# Side-chain replacements in a nanobody against a thioredoxin family protein

The target is a thioredoxin family protein from Halothiobacillus sp., or possibly one domain of it: MGNGFYPDEWANVELKHLMQGSTLKQQTMDELKAAHPALFVLFGGIHCGVCQVIKPKLETLLSKNFPDIAFVYFDCEQHPDICGQSRVFSLPTIRFFLEGQLSLEKSRVFSLKELAQDIDRLYRLWHQ

The starting binder is a nanobody of 118 residues: QVQLVESGGGLVRPGGSLRLSCAASGSTFSSYVMGWYRQAPGKQRELVARISLSGRINYADSVKGRFTISRDNAKNAVYLQMNSLKPEDTAVYYCNAFKLSNPDPEYWGQGTQVTVSS

Predicted complex (target, then binder):
């Protein structure tokens, strides 16, 4: 249970209680959106090789360049109900929320450079 | 698509008040950042006030304390209460809406004239 599995140990993850079960997973998303005006979610899995590569890169990119954006990772093998209720059909999937609204979504294959550019433009519009 | 129609402009004496309204149609208004801009003759259009989806407000320094922006998502409307009006406030006032998305569609109203003179 290394990186990303101990929310209390991560600066960009403020999830105090992670409960198992379908009810928890729906309430957790609504709670995260309410708690974080800027929220970036990565859906992945332990058997997703691309997810394992991009997760630490996204953590570094967000923490260095966008300190107001909270980062949350969900492993869809450990949390199949939250990924199902979120209608995640492919991995990796990212969703970026501003003020509780979905502002950006990318799935499967995407450029981290283009993703960073899209986040930067939305982040600047948000702070205007 | 969003369509924006301003109303409430007119002629007023210095120190007077006006309330501008912007009625939005064609889409969910609550998902947009809304704002008021103004343009005086021979000048560039400038921000007056902006209100975000969550109600976060930003005012131009020249209007702070005199103007108040608000929104009513149920009525699909945004308002600008203008108090203590000065001749310098004379301009065409435009309603603006944009979405925090990629792409980020942006819409403008046709404008309403505000004239502050003795």
């Amino acid at each position: 249970m290394g990186n990303g599995f101990y929310p209390d140990e991560w600066a960009n993850v403020e999830l105090k209680h992670l409960m198992q079960g379908s009810t928890l997973k729906q309430q957790t998303m609504d709670e995260l959106k309410a708690a974080h005006p800027a929220l970036f979610v990565l859906f992945g899995g332990i058997h997703c090789g691309v997810c394992q590569v991009i997760k630490p890169k996204l953590e570094t990119l967000l923490s260095k360049n966008f300190p107001d954006i909270a980062f949350v990772y969900f492993d869809c093998e450990q949390h199949p109900d939250i990924c199902g209720q979120s209608r995640v059909f492919s991995l990796p999937t990212i969703r970026f929320f501003l003020e509780g609204q979905l502002s950006l979504e990318k799935s499967r294959v995407f450029s981290l450079k283009e993703l960073a550019q899209d986040i930067d433009r939305l982040y600047r519009l948000w702070h205007q | 698509q969003v369509q924006l129609v301003e109303s409430g402009g007119g002629l007023v004496r210095p120190g007077g008040s006006l309330r501008l309204s912007c009625a939005a149609s064609g889409s969910t208004f609550s998902s947009y950042v809304m704002g008021w801009y103004r343009q005086a003759p021979g000048k560039q259009r400038e921000l007056v006030a902006r209100i975000s989806l969550s109600g976060r407000i930003n005012y131009a320094d020249s209007v702070k304390g005199r103007f108040t922006i608000s929104r009513d998502n149920a009525k699909n409307a945004v308002y600008l209460q203008m108090n203590s009006l000065k001749p310098e406030d004379t301009a065409v006032y435009y309603c603006n809406a944009f979405k925090l998305s990629n792409p980020d569609p942006e819409y403008w109203g046709q404008g309403t004239q505000v004239t502050v003179s003795s």

The site combines a helical stretch of the target (Arg121, Leu122, Leu125, Trp126 and His127), strand residues (Leu98 and Gln101 to Ser103), and the loop residues Glu99 and Gln128. Initially, the binder's CDR2 loop meets target Glu99, Gln101, Trp126 and Gln128, while its CDR3 loop spans the strands and helix. Numbering is sequential along each chain and follows no antibody scheme.

All structures and outcomes here are computed predictions, and real binding may differ. Each design is made from, and compared with, the best so far, called the incumbent.

## Design 1: R50H/L53N/S54T

The predicted effect of R50H/L53N/S54T is much weaker binding. In the starting CDR2, Arg50 rests against target Gln128, while Leu53 and Ser54 touch and hydrogen-bond to target Glu99. The variant cannot be placed reliably on the target, so the loss cannot be traced to one replacement.

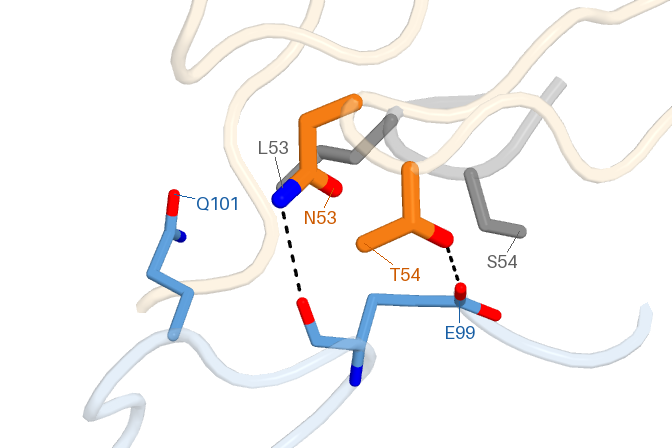
L53N and S54T beside target Glu99 and Gln101, with old side chains gray, new ones orange and target residues blue. The close-ups each come from a single predicted structure, whose polar contacts are dashed; some don't hold up in repeat predictions, and the text doesn't count them.

## Design 2: F98W/D104I

Following F98W/D104I, predicted binding is greatly reduced. In CDR3, Phe98 grazes target Leu125 and Asp104 forms a salt bridge with target Arg121. Isoleucine cannot pair with that charge, and tryptophan needs more room. Either may matter, but no dependable complex emerges to distinguish them.

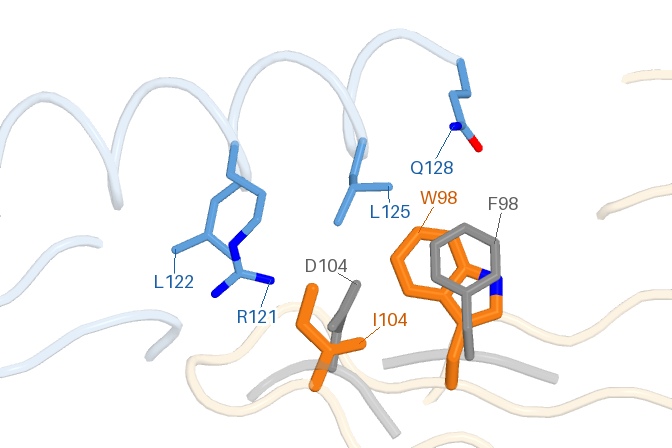
F98W and D104I with target Arg121, Leu122, Leu125 and Gln128.

## Design 3: E106Q

With the starting design as the baseline, E106Q raises predicted affinity and becomes the incumbent. Glu106 in CDR3 has no steady contact, and Gln106 only brushes target Leu125. Elsewhere, binder Arg50 gains a hydrogen bond to the backbone of that leucine and binder Pro103 meets target Leu122, while other contacts lapse. The benefit of removing the charge may therefore be indirect.

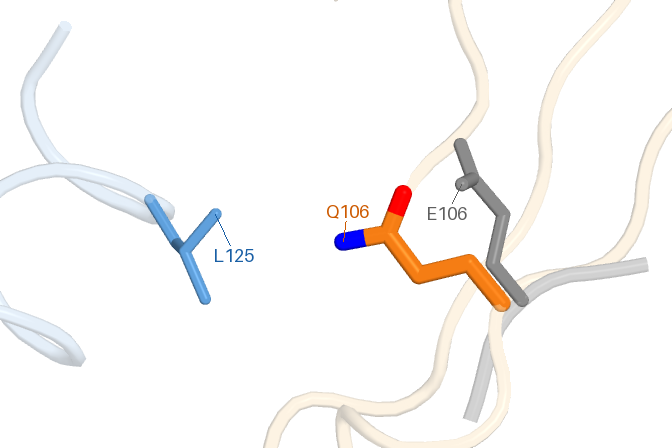
E106Q beside target Leu125.

## Design 4: S52T/L100F

The expected effect of S52T/L100F is stronger binding, and both replacements are carried forward. Binder Thr52 keeps serine's hydrogen bond to target Glu99 and adds packing. Binder Phe100, like leucine, lies against target Leu98, Glu99 and Trp126, and its backbone now bonds to target Gln101 as well as Ser103. An aromatic ring plausibly suits this largely nonpolar patch, although neither replacement is tested alone.

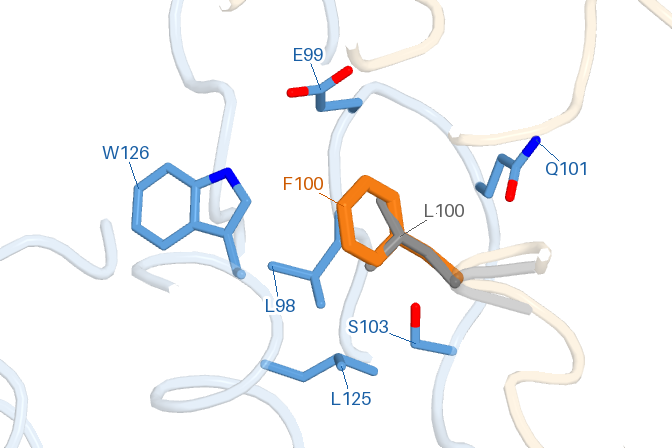
L100F among target Leu98, Glu99, Gln101, Ser103 and Trp126.

## Design 5: T52S/S54R

Following T52S/S54R, modelled binding is essentially unaltered, and the incumbent stays. Binder Ser52 retains the hydrogen bond to target Glu99 but loses the packing. Binder Arg54 packs against that glutamate and bonds to the backbones of target Lys33 and Glu99, while binder Arg50 loses its bonds to the helix backbone. Gains and losses may cancel.

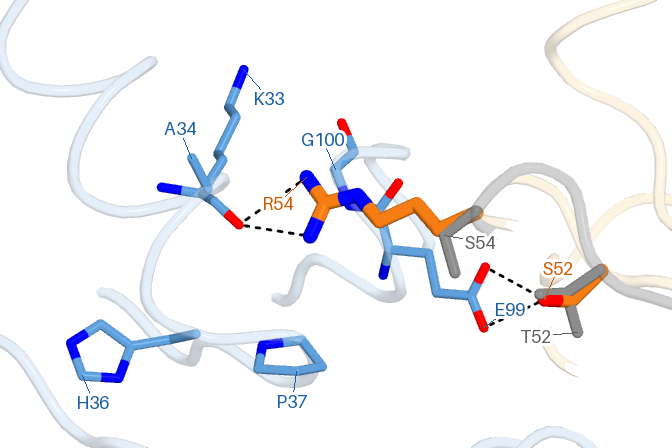
T52S and S54R near target Lys33 and Glu99.

## Design 6: R50Q/S54L

Relative to the incumbent, R50Q/S54L raises computed affinity, and both are kept. Binder Arg50 hydrogen-bonds to target Leu125, Trp126 and Gln128, which Gln50 hardly reaches. Binder Leu54 exchanges serine's side-chain bond to target Glu99 for packing and keeps the backbone bond. Binder Phe100 also gains contact with target Gln101 and Leu125, so better packing may outweigh the lost hydrogen bonds.

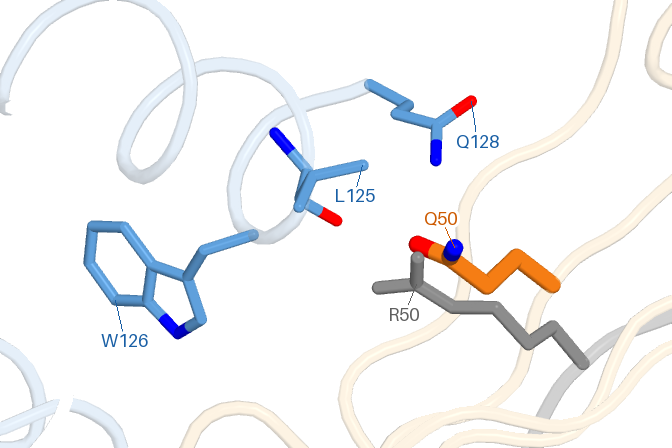
R50Q beside target Leu125, Trp126 and Gln128.

## Design 7: R56Y/S101V/P103K

R56Y/S101V/P103K is expected to make binding much weaker. In the incumbent, Arg56 lies against target Trp126, Ser101 makes a backbone bond to target Gln101, and Pro103 touches target Leu125. A charged lysine may suit that leucine poorly, but without a credible bound arrangement the cause remains open.

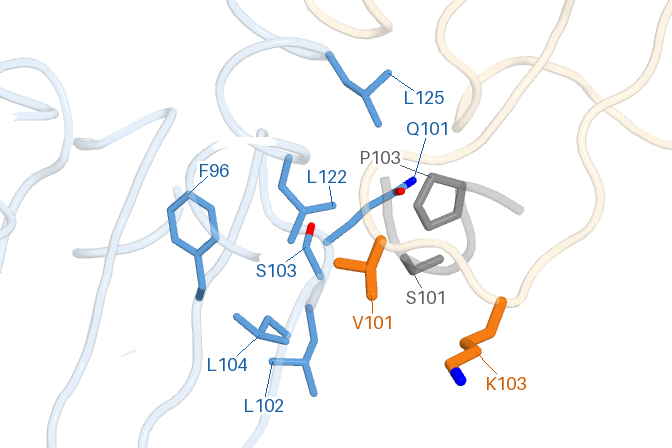
S101V and P103K, laid onto the earlier design's pose, near target Gln101, Leu122 and Leu125.

## Design 8: N58Y

Following N58Y, predicted binding is about the same, and the replacement is not kept. Asparagine and tyrosine at this CDR2 position both rest against target Gln128. The ring apparently fits but finds no new partner.

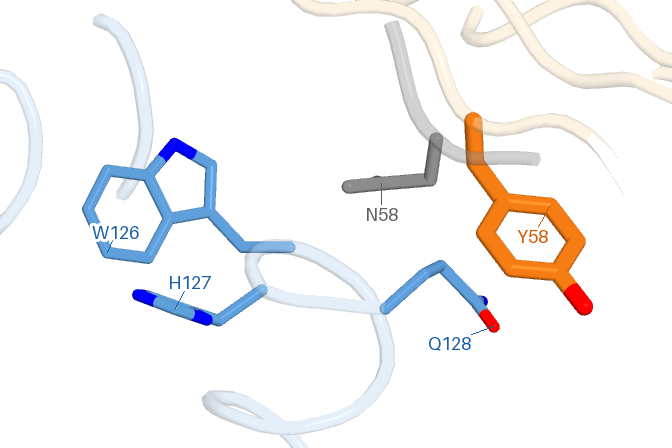
N58Y with target Trp126, His127 and Gln128.

## Design 9: S31T/F100N/Q106M

Against the incumbent, S31T/F100N/Q106M sharply lowers predicted affinity and leaves no reliable pose. Beforehand, Ser31 in CDR1 bonds through its backbone to target Gln101, and binder Gln106 is peripheral. Binder Phe100 covers target Leu98 and Trp126, so exchanging it for a small polar residue is a plausible cause, though not an isolated one.

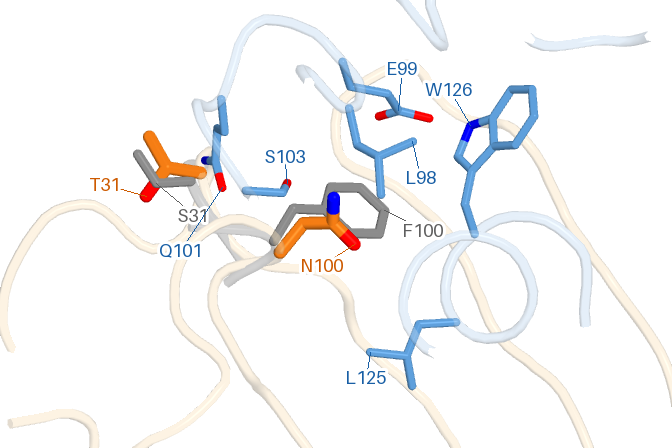
S31T and F100N, laid onto the earlier design's pose, with target Leu98, Gln101 and Trp126.

## Design 10: F98L

The expected effect of F98L is much weaker binding. Binder Phe98 by now packs against target Leu125, and leucine does too. Elsewhere, binder Phe100 loses its backbone bond to target Gln101 and binder Thr52 its packing on target Glu99, while binder Asn102 gains bonds to target Asp118 and Arg121. The ring may help position CDR3 in a way that leucine cannot.

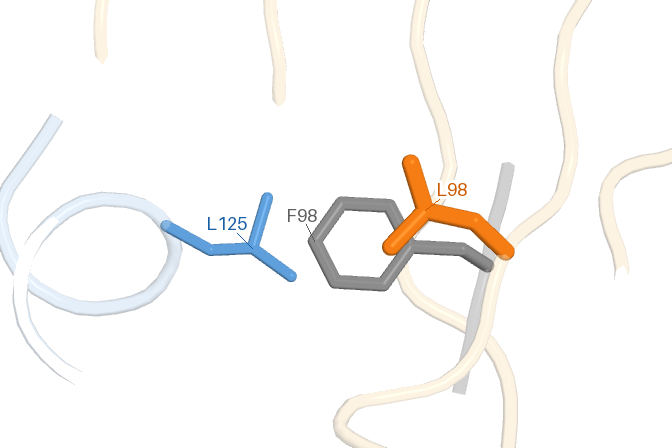
F98L beside target Leu125.

## Design 11: K99Y/S101N

Following K99Y/S101N, computed binding is greatly reduced. In the incumbent, Lys99 skims target Gln101 and Ser101 makes a backbone bond to it. Both flank binder Phe100, so the replacements may disturb its seating, but the variant's placement is too uncertain to tell.

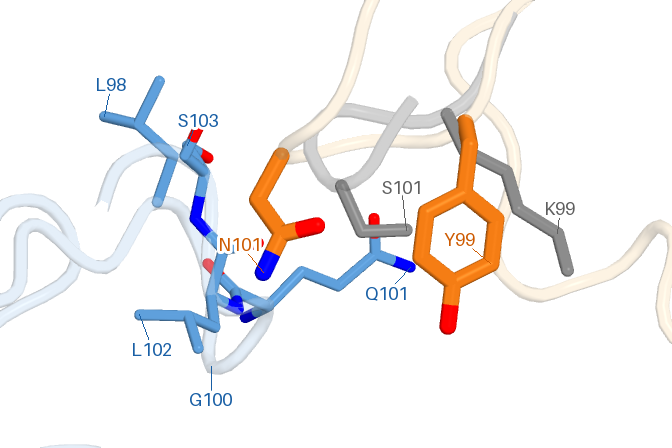
K99Y and S101N, laid onto the earlier design's pose, near target Gln101, Leu102 and Ser103.

## Design 12: N58S/F98L

With the incumbent as the baseline, N58S/F98L greatly lowers expected affinity. Binder Ser58 trades packing on target Gln128 for a bond to its backbone. Binder Leu98 still touches target Leu125, but binder Phe100, Ser101 and Pro103 each lose contacts. Since F98L alone does similar harm, it probably explains the result.

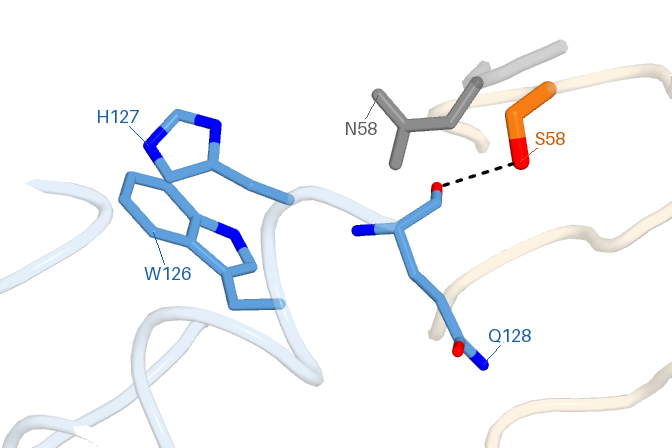
N58S with target Trp126, His127 and Gln128.

## Design 13: K99T/P103I/P105E

The predicted effect of K99T/P103I/P105E is stronger binding, making this the incumbent. Where binder Pro103 touches only target Leu125, Ile103 also reaches target Arg121 and Leu122. Binder position 99 still just grazes target Gln101, and position 105 has no steady partner before or after. A branched hydrocarbon lying along the helix is the most visible explanation, although the other replacements may contribute.

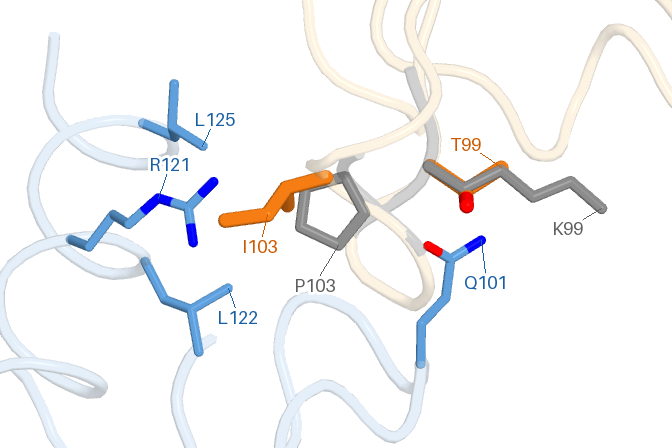
K99T and P103I with target Gln101, Arg121, Leu122 and Leu125.

## Design 14: L54M

Following L54M, modelled binding is essentially unchanged, and leucine stays. Both binder residues pack against target Glu99 and bond to it through the backbone, which suggests that exact side-chain shape matters little here.

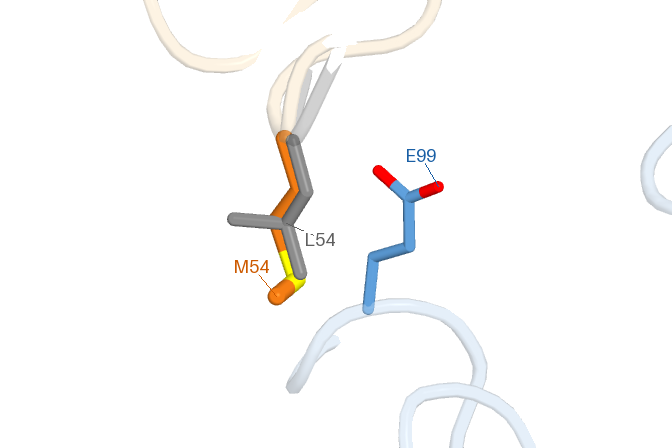
L54M beside target Glu99.

## Design 15: S31Y/F98I

Compared with the incumbent, S31Y/F98I lowers predicted affinity steeply. Binder Tyr31 keeps the backbone bond to target Gln101, and binder Ile98 still meets target Leu125, so the contacts explain little. The result echoes F98L, although tyrosine may share the blame.

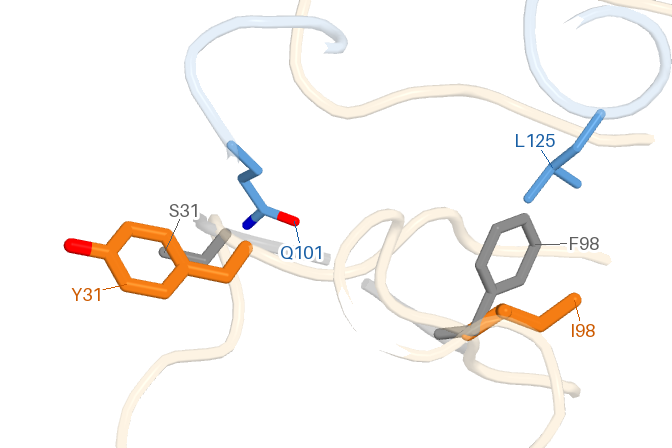
S31Y and F98I with target Gln101 and Leu125.

## Design 16: F98G

The computed effect of F98G is far weaker binding. Without a side chain, binder position 98 loses its contact with target Leu125, and binder Thr52 also stops packing against target Glu99. Glycine's flexibility may further loosen the base of CDR3.

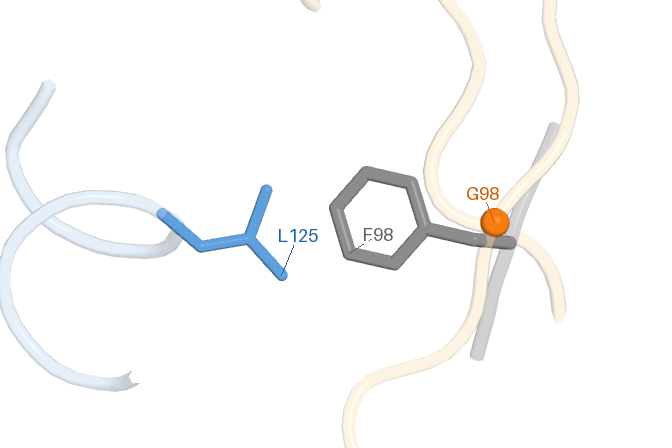
F98G beside target Leu125.

## Design 17: T52G

Following T52G, predicted binding is reduced. Binder Thr52 both hydrogen-bonds to and packs against target Glu99, whereas glycine scarcely touches it. Because serine appears tolerated in design 5, the hydroxyl is probably the more useful feature.

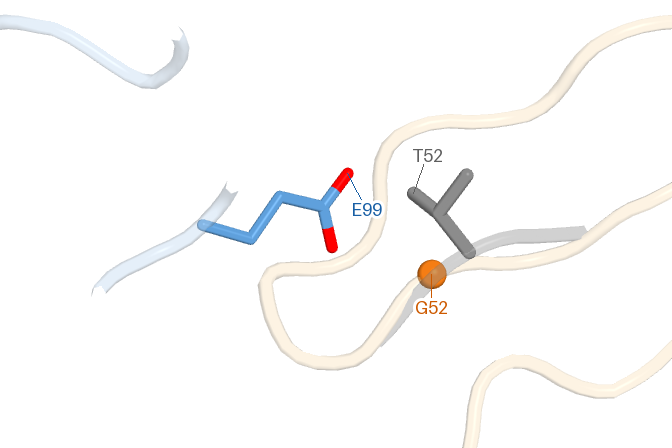
T52G beside target Glu99.

## Design 18: Q50L/F100S

Against the incumbent, Q50L/F100S greatly lowers computed affinity, and no trustworthy complex emerges. Binder Gln50 has only glancing contacts to lose, whereas serine cannot reproduce the packing of binder Phe100 on target Leu98 and Trp126. As in design 9, loss of the ring is suspected but not isolated.

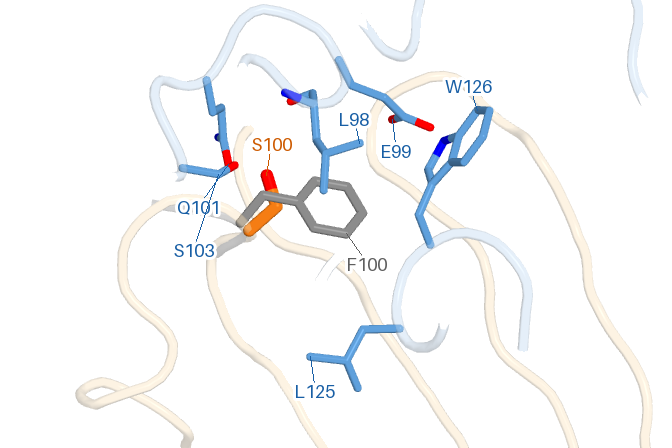
F100S, laid onto the earlier design's pose, with target Leu98, Glu99 and Trp126.

## The final design and what the target favors

Design 13 is the best overall and is predicted to bind far better than the start, with a confidently modelled interface. It carries R50Q/S52T/S54L/K99T/L100F/P103I/P105E/E106Q.

Its sequence is: QVQLVESGGGLVRPGGSLRLSCAASGSTFSSYVMGWYRQAPGKQRELVAQITLLGRINYADSVKGRFTISRDNAKNAVYLQMNSLKPEDTAVYYCNAFTFSNIDEQYWGQGTQVTVSS

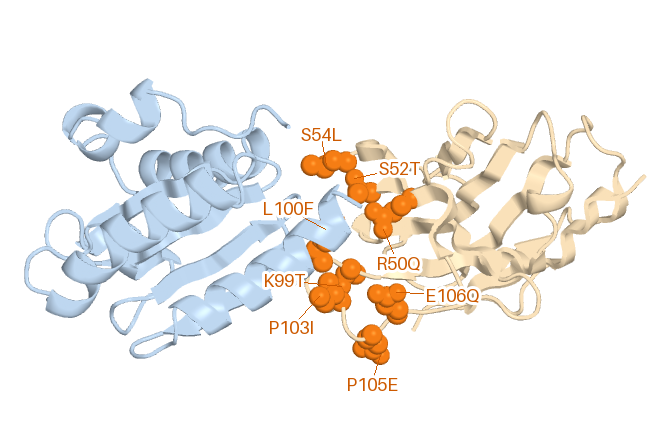
The final complex, with the target pale blue, the binder pale orange and side chains that differ from the start as orange spheres.

The predictions favor a hydrophobic CDR3 face, with Phe100 against target Leu98 and Trp126, Phe98 against target Leu125, and Ile103 along target Arg121, Leu122 and Leu125. The evidence is most direct for binder Phe98, where replacements are tested alone. Polar contacts border this face: the backbone of binder Phe100 bonds to target Gln101 and Ser103, and binder Asp104 pairs with target Arg121. At binder position 106, neutral glutamine is preferred to glutamate.

In CDR2, the predictions favor surrounding target Glu99 with a small hydroxyl-bearing residue at 52 and side chains that can pack at 53 and 54, where Leu54 and Met54 serve about equally. Binder Arg56 and Asn58 hold the end of the target chain, and position 58 also accepts tyrosine.

The binder changes to avoid are aliphatic residues at 98 and glycine at 52 or 98. Small polar residues at 100, tryptophan at 98 and loss of the charge at 104 also look unfavorable, though each is seen only alongside other replacements.